The target was a bacterial bAvd-like domain-containing protein.

Target sequence: MTHELVIYQKMYDLILYAYPIVNRFPKQQRFTLGQQIQNTMLDIQKSIIQANRQKNKAPILYQIDTDLEKLKFLIRLAKDLGFIDIKKYEHLGKQIAEVGRLLGGWLRKFSR

Starting minibinder sequence: MNKPGLVLYFLFQLQYLQQKVPQEDFEKVYDEFMEEKMANPDSYDKMEEIAEELAEVMIEKFGIDAQEVKEFVLQ

The two are predicted to dock like this:
């Protein structure tokens, strides 16, 4: 089992958990904040898939890192605005952190 | 394609369709579909079916080339 397979699965688990939550946002936020959250998660997963296909992975791994920070910001904003309760926010935070730890391992393997 | 791959395939299709369809039309179809699925609480447990059905509805309603979408996603 490789970092590539584990991070893929962990990111998928995050999407499976968060995507329906966003669909329950108030109507006014679904296609603004909600859409940004959903698209950011899908962009991360797409980048993970592409990283598995590339020889020079470092640029795309750094893009994943940037998108994870964006996702953390958007999830915190959703919590602060009341669209995600504290328990969902904490679970999402743990999932994002886990993906971040796996990415860190991947980056160390392929940096420099 | 395994189950995670199928779910992601349909979600990527929705992301692509969002880019191809005027936003207001996408939102209307999305919300109408989700209101129907939200009326049955058990529908939340079947995300892959929901994503697949919504993508198919969007492709048909907006006359988008299904092969183009498939090629973009599967490449």
């Amino acid at each position: 089992m490789t970092h590539e397979l584990v991070i893929y699965q962990k990111m998928y688990d995050l999407i499976l958990y968060a995507y329906p939550i966003v669909n329950r946002f108030p109507k006014q936020q679904r296609f603004t904040l909600g859409q940004q959250i959903q698209n950011t998660m899908l962009d991360i997963q797409k980048s993970i898939i592409q990283a598995n296909r590339q020889k020079n992975k470092a640029p795309i791994l750094y893009q994943i890192d940037t998108d994870l920070e964006k996702l953390k910001f958007l999830i915190r904003l959703a919590k602060d605005l009341g669209f995600i309760d504290i328990k969902k926010y904490e679970h999402l935070g743990k999932q994002i952190a886990e993906v971040g730890r796996l990415l860190g391992g991947w980056l160390r393997k392929f940096s420099r | 394609m395994n189950k995670p791959g199928l779910v992601l395939y349909f979600l990527f299709q929705l992301q692509y369709l969002q880019q191809k369809v005027p936003q207001e039309d996408f939102e209307k179809v999305y919300d109408e579909f989700m209101e129907e699925k939200m009326a049955n609480p058990d529908s939340y447990d079947k995300m892959e079916e929901i994503a697949e059905e919504l993508a198919e509805v969007m492709i048909e309603k907006f006359g988008i080339d299904a092969q183009e979408v498939k090629e973009f996603v599967l490449q």

All structures and effects on binding described here came from computation, and none was measured.

## Candidate 1: L8V

L8V, in the binder's first helix, lowered predicted affinity. Leucine had rested against target Y8, Y12 and Q45, whereas valine reached only Y12. The shorter, beta-branched side chain probably left this patch underfilled. The starting design remained the baseline.

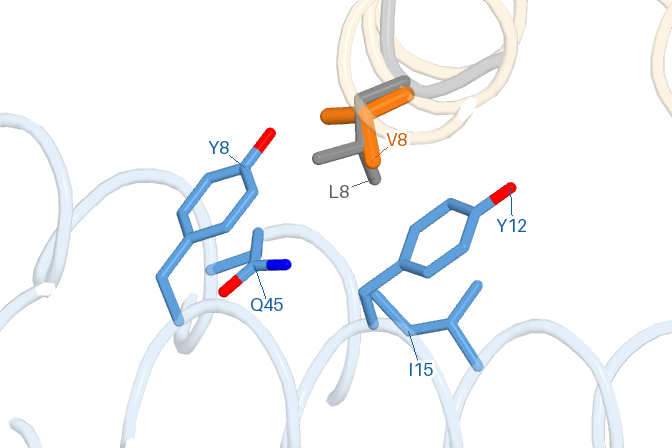
L8V beside target Y8, Y12, I15 and Q45, with the old side chain gray, the new one orange and target residues blue. These views use one predicted model apiece and draw its polar contacts as dashes; the text goes by what most predictions agree on, which may be fewer bonds.

## Candidate 2: L8Y

With L8Y, predicted binding was much weaker. Tyrosine kept leucine's neighbors and added hydrogen bonds to target Q45 and the backbone of target Y12, but binder F12 lost its contact with Q45. The rigid ring may have been too bulky here, costing more than its hydrogen bonds returned.

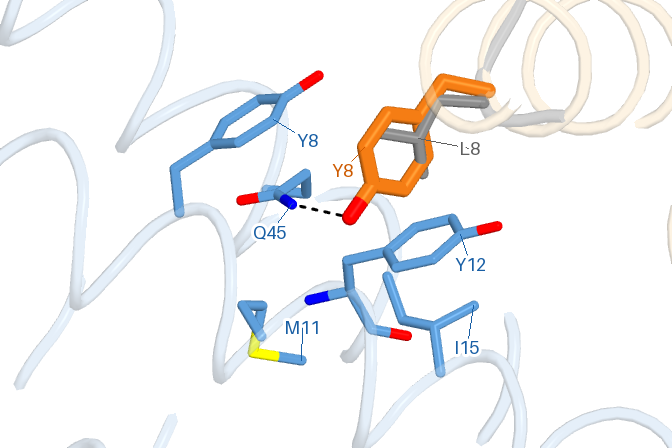
L8Y among target Y8, M11, Y12, I15 and Q45.

## Candidate 3: L11T

L11T came out far behind in the prediction. This first-helix leucine had nestled against target Y19 and L42. The variant could not be placed reliably, so its contacts were unknown. Small, polar threonine would plausibly cover that hydrophobic surface poorly, and it also favors a helix less.

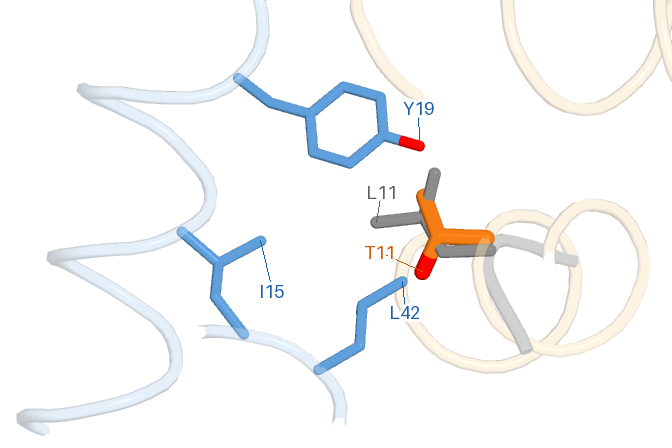
L11T near target I15, Y19 and L42.

## Candidate 4: L8M

The modelled interaction got stronger with L8M. Methionine retained target Y12 and Q45 and touched I15 in place of Y8, while binder Y44 gained a hydrogen bond to the backbone of target P20. A flexible, unbranched chain may have fitted the patch comfortably, though the gain could also have arisen elsewhere. L8M entered the baseline.

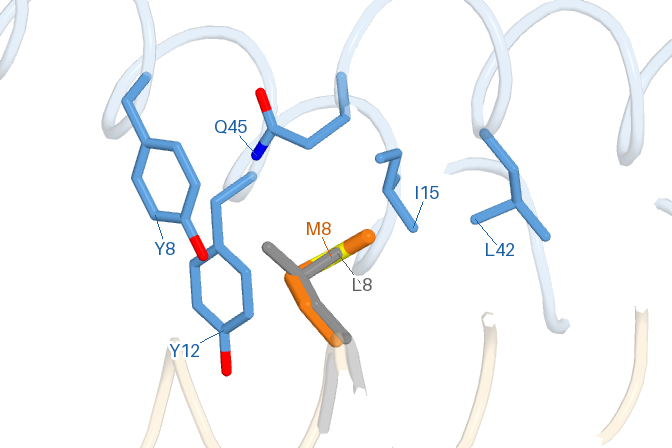
L8M with target Y8, Y12, I15, L42 and Q45.

## Candidate 5: E27W

E27W, in the second helix, was predicted to bind much worse. Tryptophan lay against target F31, as glutamate had. Binder Q23 picked up F31, but binder Y30 lost it, and binder Q18 lost its hydrogen bonds to target Q35 and N39. The large indole seemed to disturb the surrounding fit without finding a new partner.

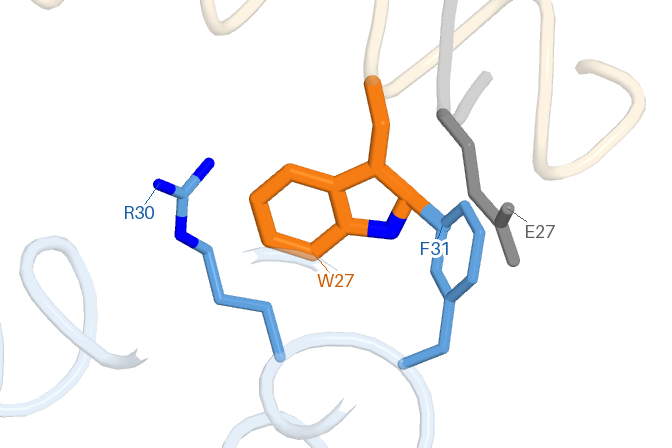
E27W next to target R30 and F31.

## Candidate 6: Q15I

Predicted affinity was far lower after Q15I. From the first helix, glutamine had hydrogen-bonded to target N39 and D43 while touching L42. No trustworthy arrangement of the complex emerged for isoleucine. Its side chain cannot form hydrogen bonds, which probably made it a poor match for those polar residues.

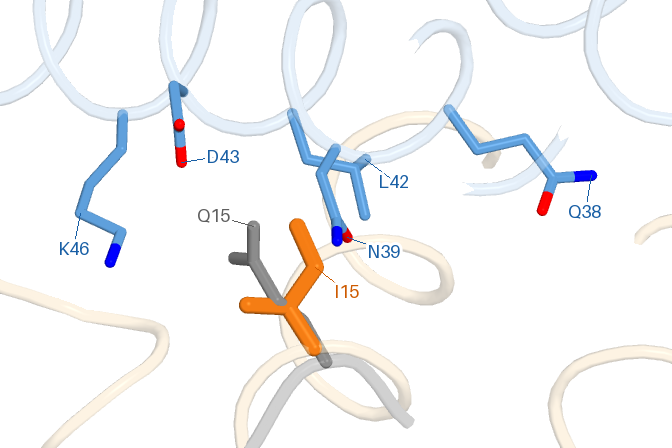
Q15I, with the variant laid onto the earlier design's pose, near target Q38, N39, L42, D43 and K46.

## Candidate 7: P4F

P4F, near the beginning of the first helix, weakened predicted binding. Proline had sat against target Y12, while phenylalanine only grazed target Y8. Proline often suits a helix's first turn, and its compact ring apparently met Y12 in a way the larger one could not.

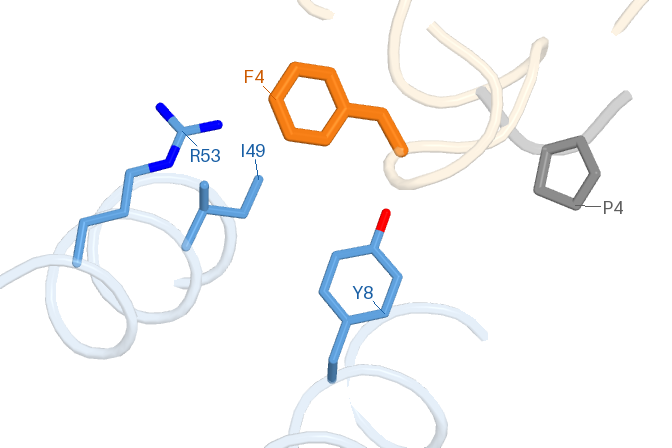
P4F, with the old binder laid onto the new pose, alongside target Y8, I49 and R53.

## Candidate 8: E35F

E35F, in the second helix, came out far ahead in the prediction. Glutamate had merely brushed target K27, but phenylalanine settled against target N23 and R30. Binder Y30 also gained a hydrogen bond to target Q38, although binder D31, M34 and Y44 lost contacts with target F31, N23 and P20, respectively.

An aromatic face can lie along amide and arginine side chains, so the swap likely turned an underused position into useful packing. The baseline became L8M + E35F.

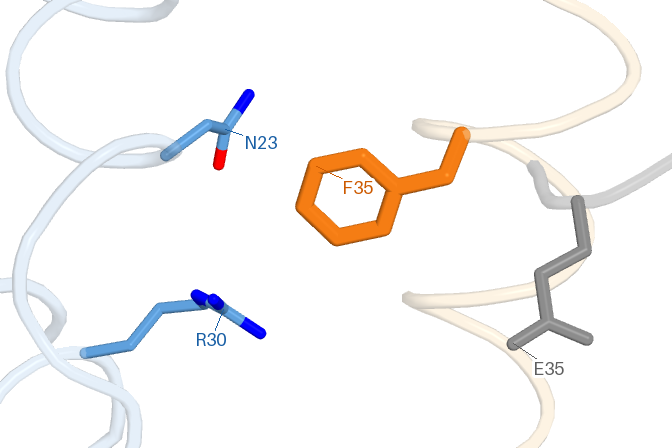
E35F, with the old binder laid onto the new pose, beside target N23 and R30.

## Candidate 9: G5A

G5A was predicted to bind worse than the new baseline. Both residues made only glancing contact with target Y8 from the first helix. Farther away, binder Q23 lost its hydrogen bond to target Q35. The added methyl group may have shifted the fit, but the local contacts offered no explanation.

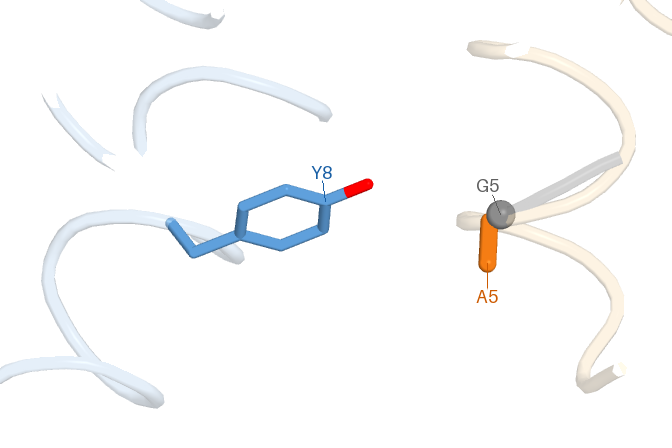
G5A near target Y8.

## Candidate 10: M8L

The reversal M8L left predicted affinity about the same. Leucine again touched target Y8 instead of I15 and kept Y12 and Q45. Binder Q15 gained a hydrogen bond to the backbone of target N39, while binder Y30 lost its packing against target N23. With F35 in the binder, either side chain seemed adequate, suggesting that methionine's earlier advantage depended on context. The baseline kept M8.

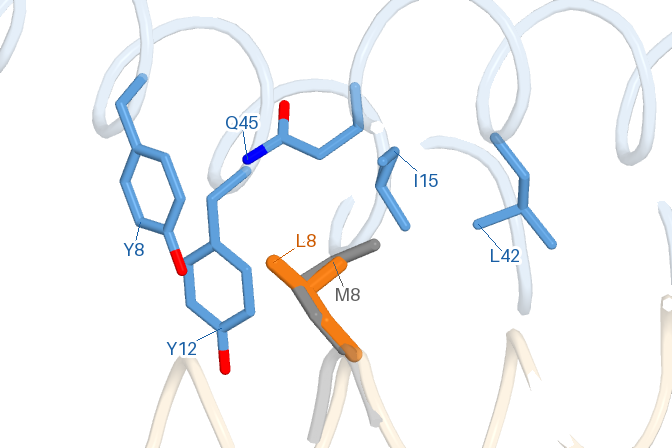
M8L among target Y8, Y12, I15, L42 and Q45.

## Candidate 11: E48L

The modelled interaction got much weaker with E48L. Neither residue at this third-helix position held a lasting contact with the target, yet the interface shifted. Binder Q18 and Y30 lost hydrogen bonds to target N39 and Q38, respectively, and binder F26 left target F31, while other residues gained packing against target L16, P20 and F31. An indirect effect on the arrangement of the binder's helices was possible, but the cause remained unclear.

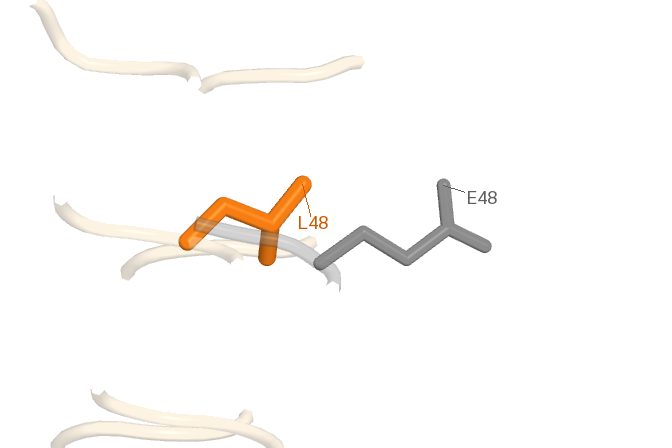
E48L, with the old binder laid onto the new pose and no target residue close enough to draw.

## Candidate 12: Y30L

Y30L made predicted binding far weaker. This second-helix tyrosine had hydrogen-bonded to target N23 and Q38 and leaned against N23 and F31. Leucine kept only F31, and binder F26 and F35 lost target F31 and N23, respectively. The site appeared to need tyrosine's reach, ring or hydroxyl, which this swap could not tell apart.

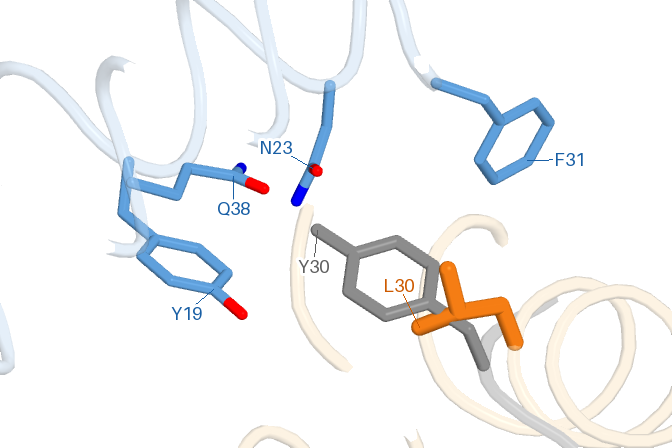
Y30L with target Y19, N23, F31 and Q38.

## Candidate 13: N2S

N2S came out level with the baseline in the prediction. Neither asparagine nor serine engaged the target consistently from this N-terminal loop, so exchanging small polar residues probably mattered little. The swap was not kept.

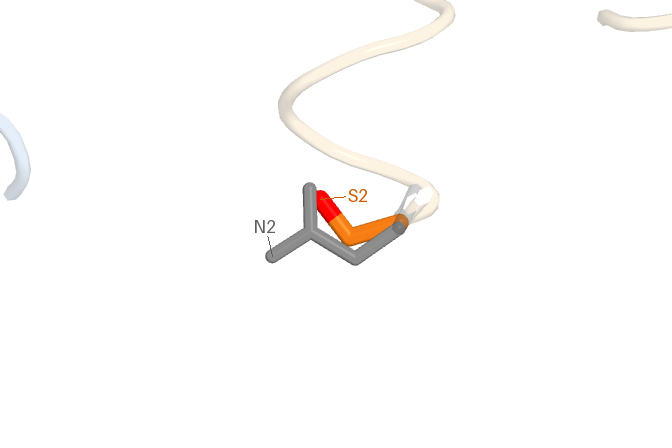
N2S, with no target residue near enough to show.

## Candidate 14: V57E

Predicted binding was essentially unchanged by V57E. This third-helix position had no persistent target contact before or after, which may explain why it tolerated a charge. Valine stayed in the baseline.

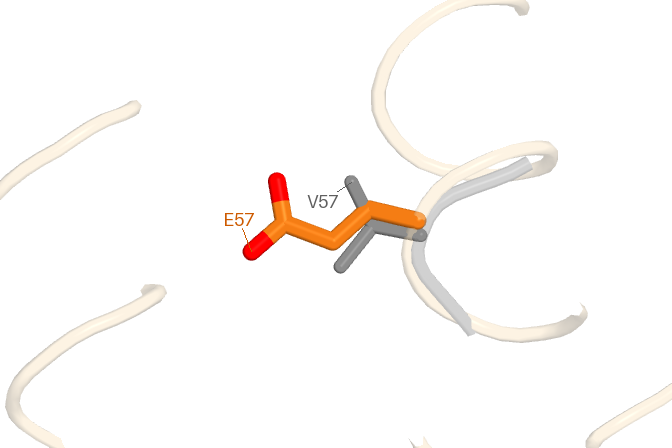
V57E, with no target residue within drawing range.

## Candidate 15: Y44V

Y44V, also in the third helix, was predicted to bind about as well as the baseline. By this stage tyrosine only skimmed target L16, and valine had no regular partner. The ring apparently contributed little, and the swap was not carried forward.

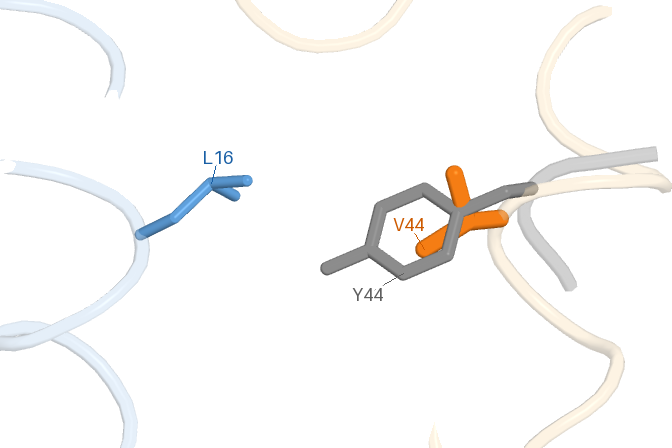
Y44V near target L16.

## Candidate 16: Q15Y

The modelled interaction held steady with Q15Y. In this baseline, glutamine touched target L42 and hydrogen-bonded to D43 and K46. Tyrosine lay against target N39, L42 and D43 and kept the bond to D43, while the backbone of binder F72 gained one to target K46. Taken with Q15I, this suggested that donating a hydrogen bond to D43 mattered more than exact shape. Glutamine was retained.

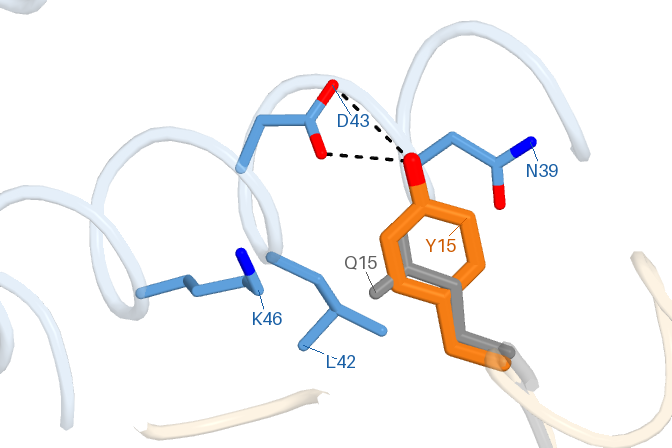
Q15Y beside target N39, L42, D43 and K46.

## Candidate 17: M34E

M34E made little difference to predicted affinity. Methionine had reached target Y19 from the second helix, whereas glutamate formed no lasting contact. That packing seemed dispensable, perhaps because binder L11 also covered Y19. The baseline stood.

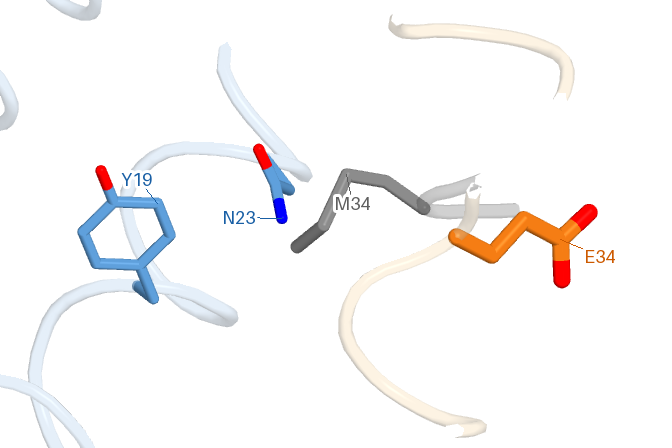
M34E next to target Y19 and N23.

## The resulting design

The best design overall was candidate 8, carrying L8M + E35F. It was predicted to bind far better than the start, and its interface was modelled with confidence.

Final sequence: MNKPGLVMYFLFQLQYLQQKVPQEDFEKVYDEFMFEKMANPDSYDKMEEIAEELAEVMIEKFGIDAQEVKEFVLQ

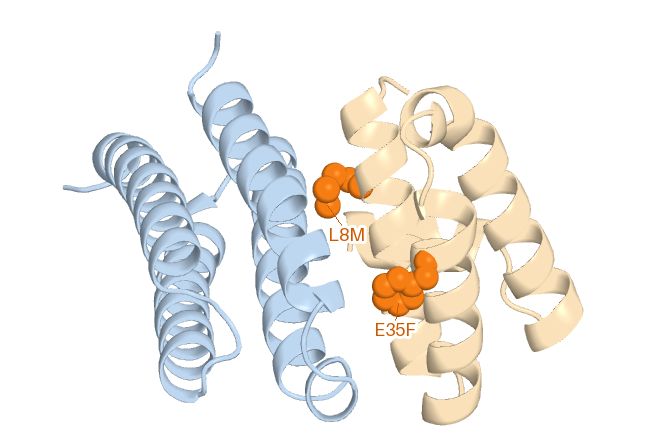
The whole final complex, with the target pale blue, the binder pale orange and the side chains changed by L8M + E35F as orange spheres.

## What the predictions favored

Along the binder's first helix, the predictions favored medium-sized hydrophobic residues: methionine or leucine at position 8 against target Y12 and Q45, and leucine at 11 against target Y19 and L42. Compact P4 and G5 beat the larger replacements tried. Position 15 accepted glutamine or tyrosine, both able to donate a hydrogen bond to target D43.

On the second helix, they favored aromatics: tyrosine at 30, meeting target N23, F31 and Q38, and phenylalanine at 35, against target N23 and R30, which gave the largest predicted gain. Binder V7, F12, Q18, Q23, F26 and F72 to L74 also contacted the target, but their preferences went untested. Binder positions 2, 34, 44 and 57 tolerated the swaps tried.

The predictions argued against valine or tyrosine at binder position 8, threonine at 11, the purely aliphatic replacements tried at 15 and 30, and tryptophan at 27. They also disfavored leucine at 48, so a position without target contacts was not necessarily free to change.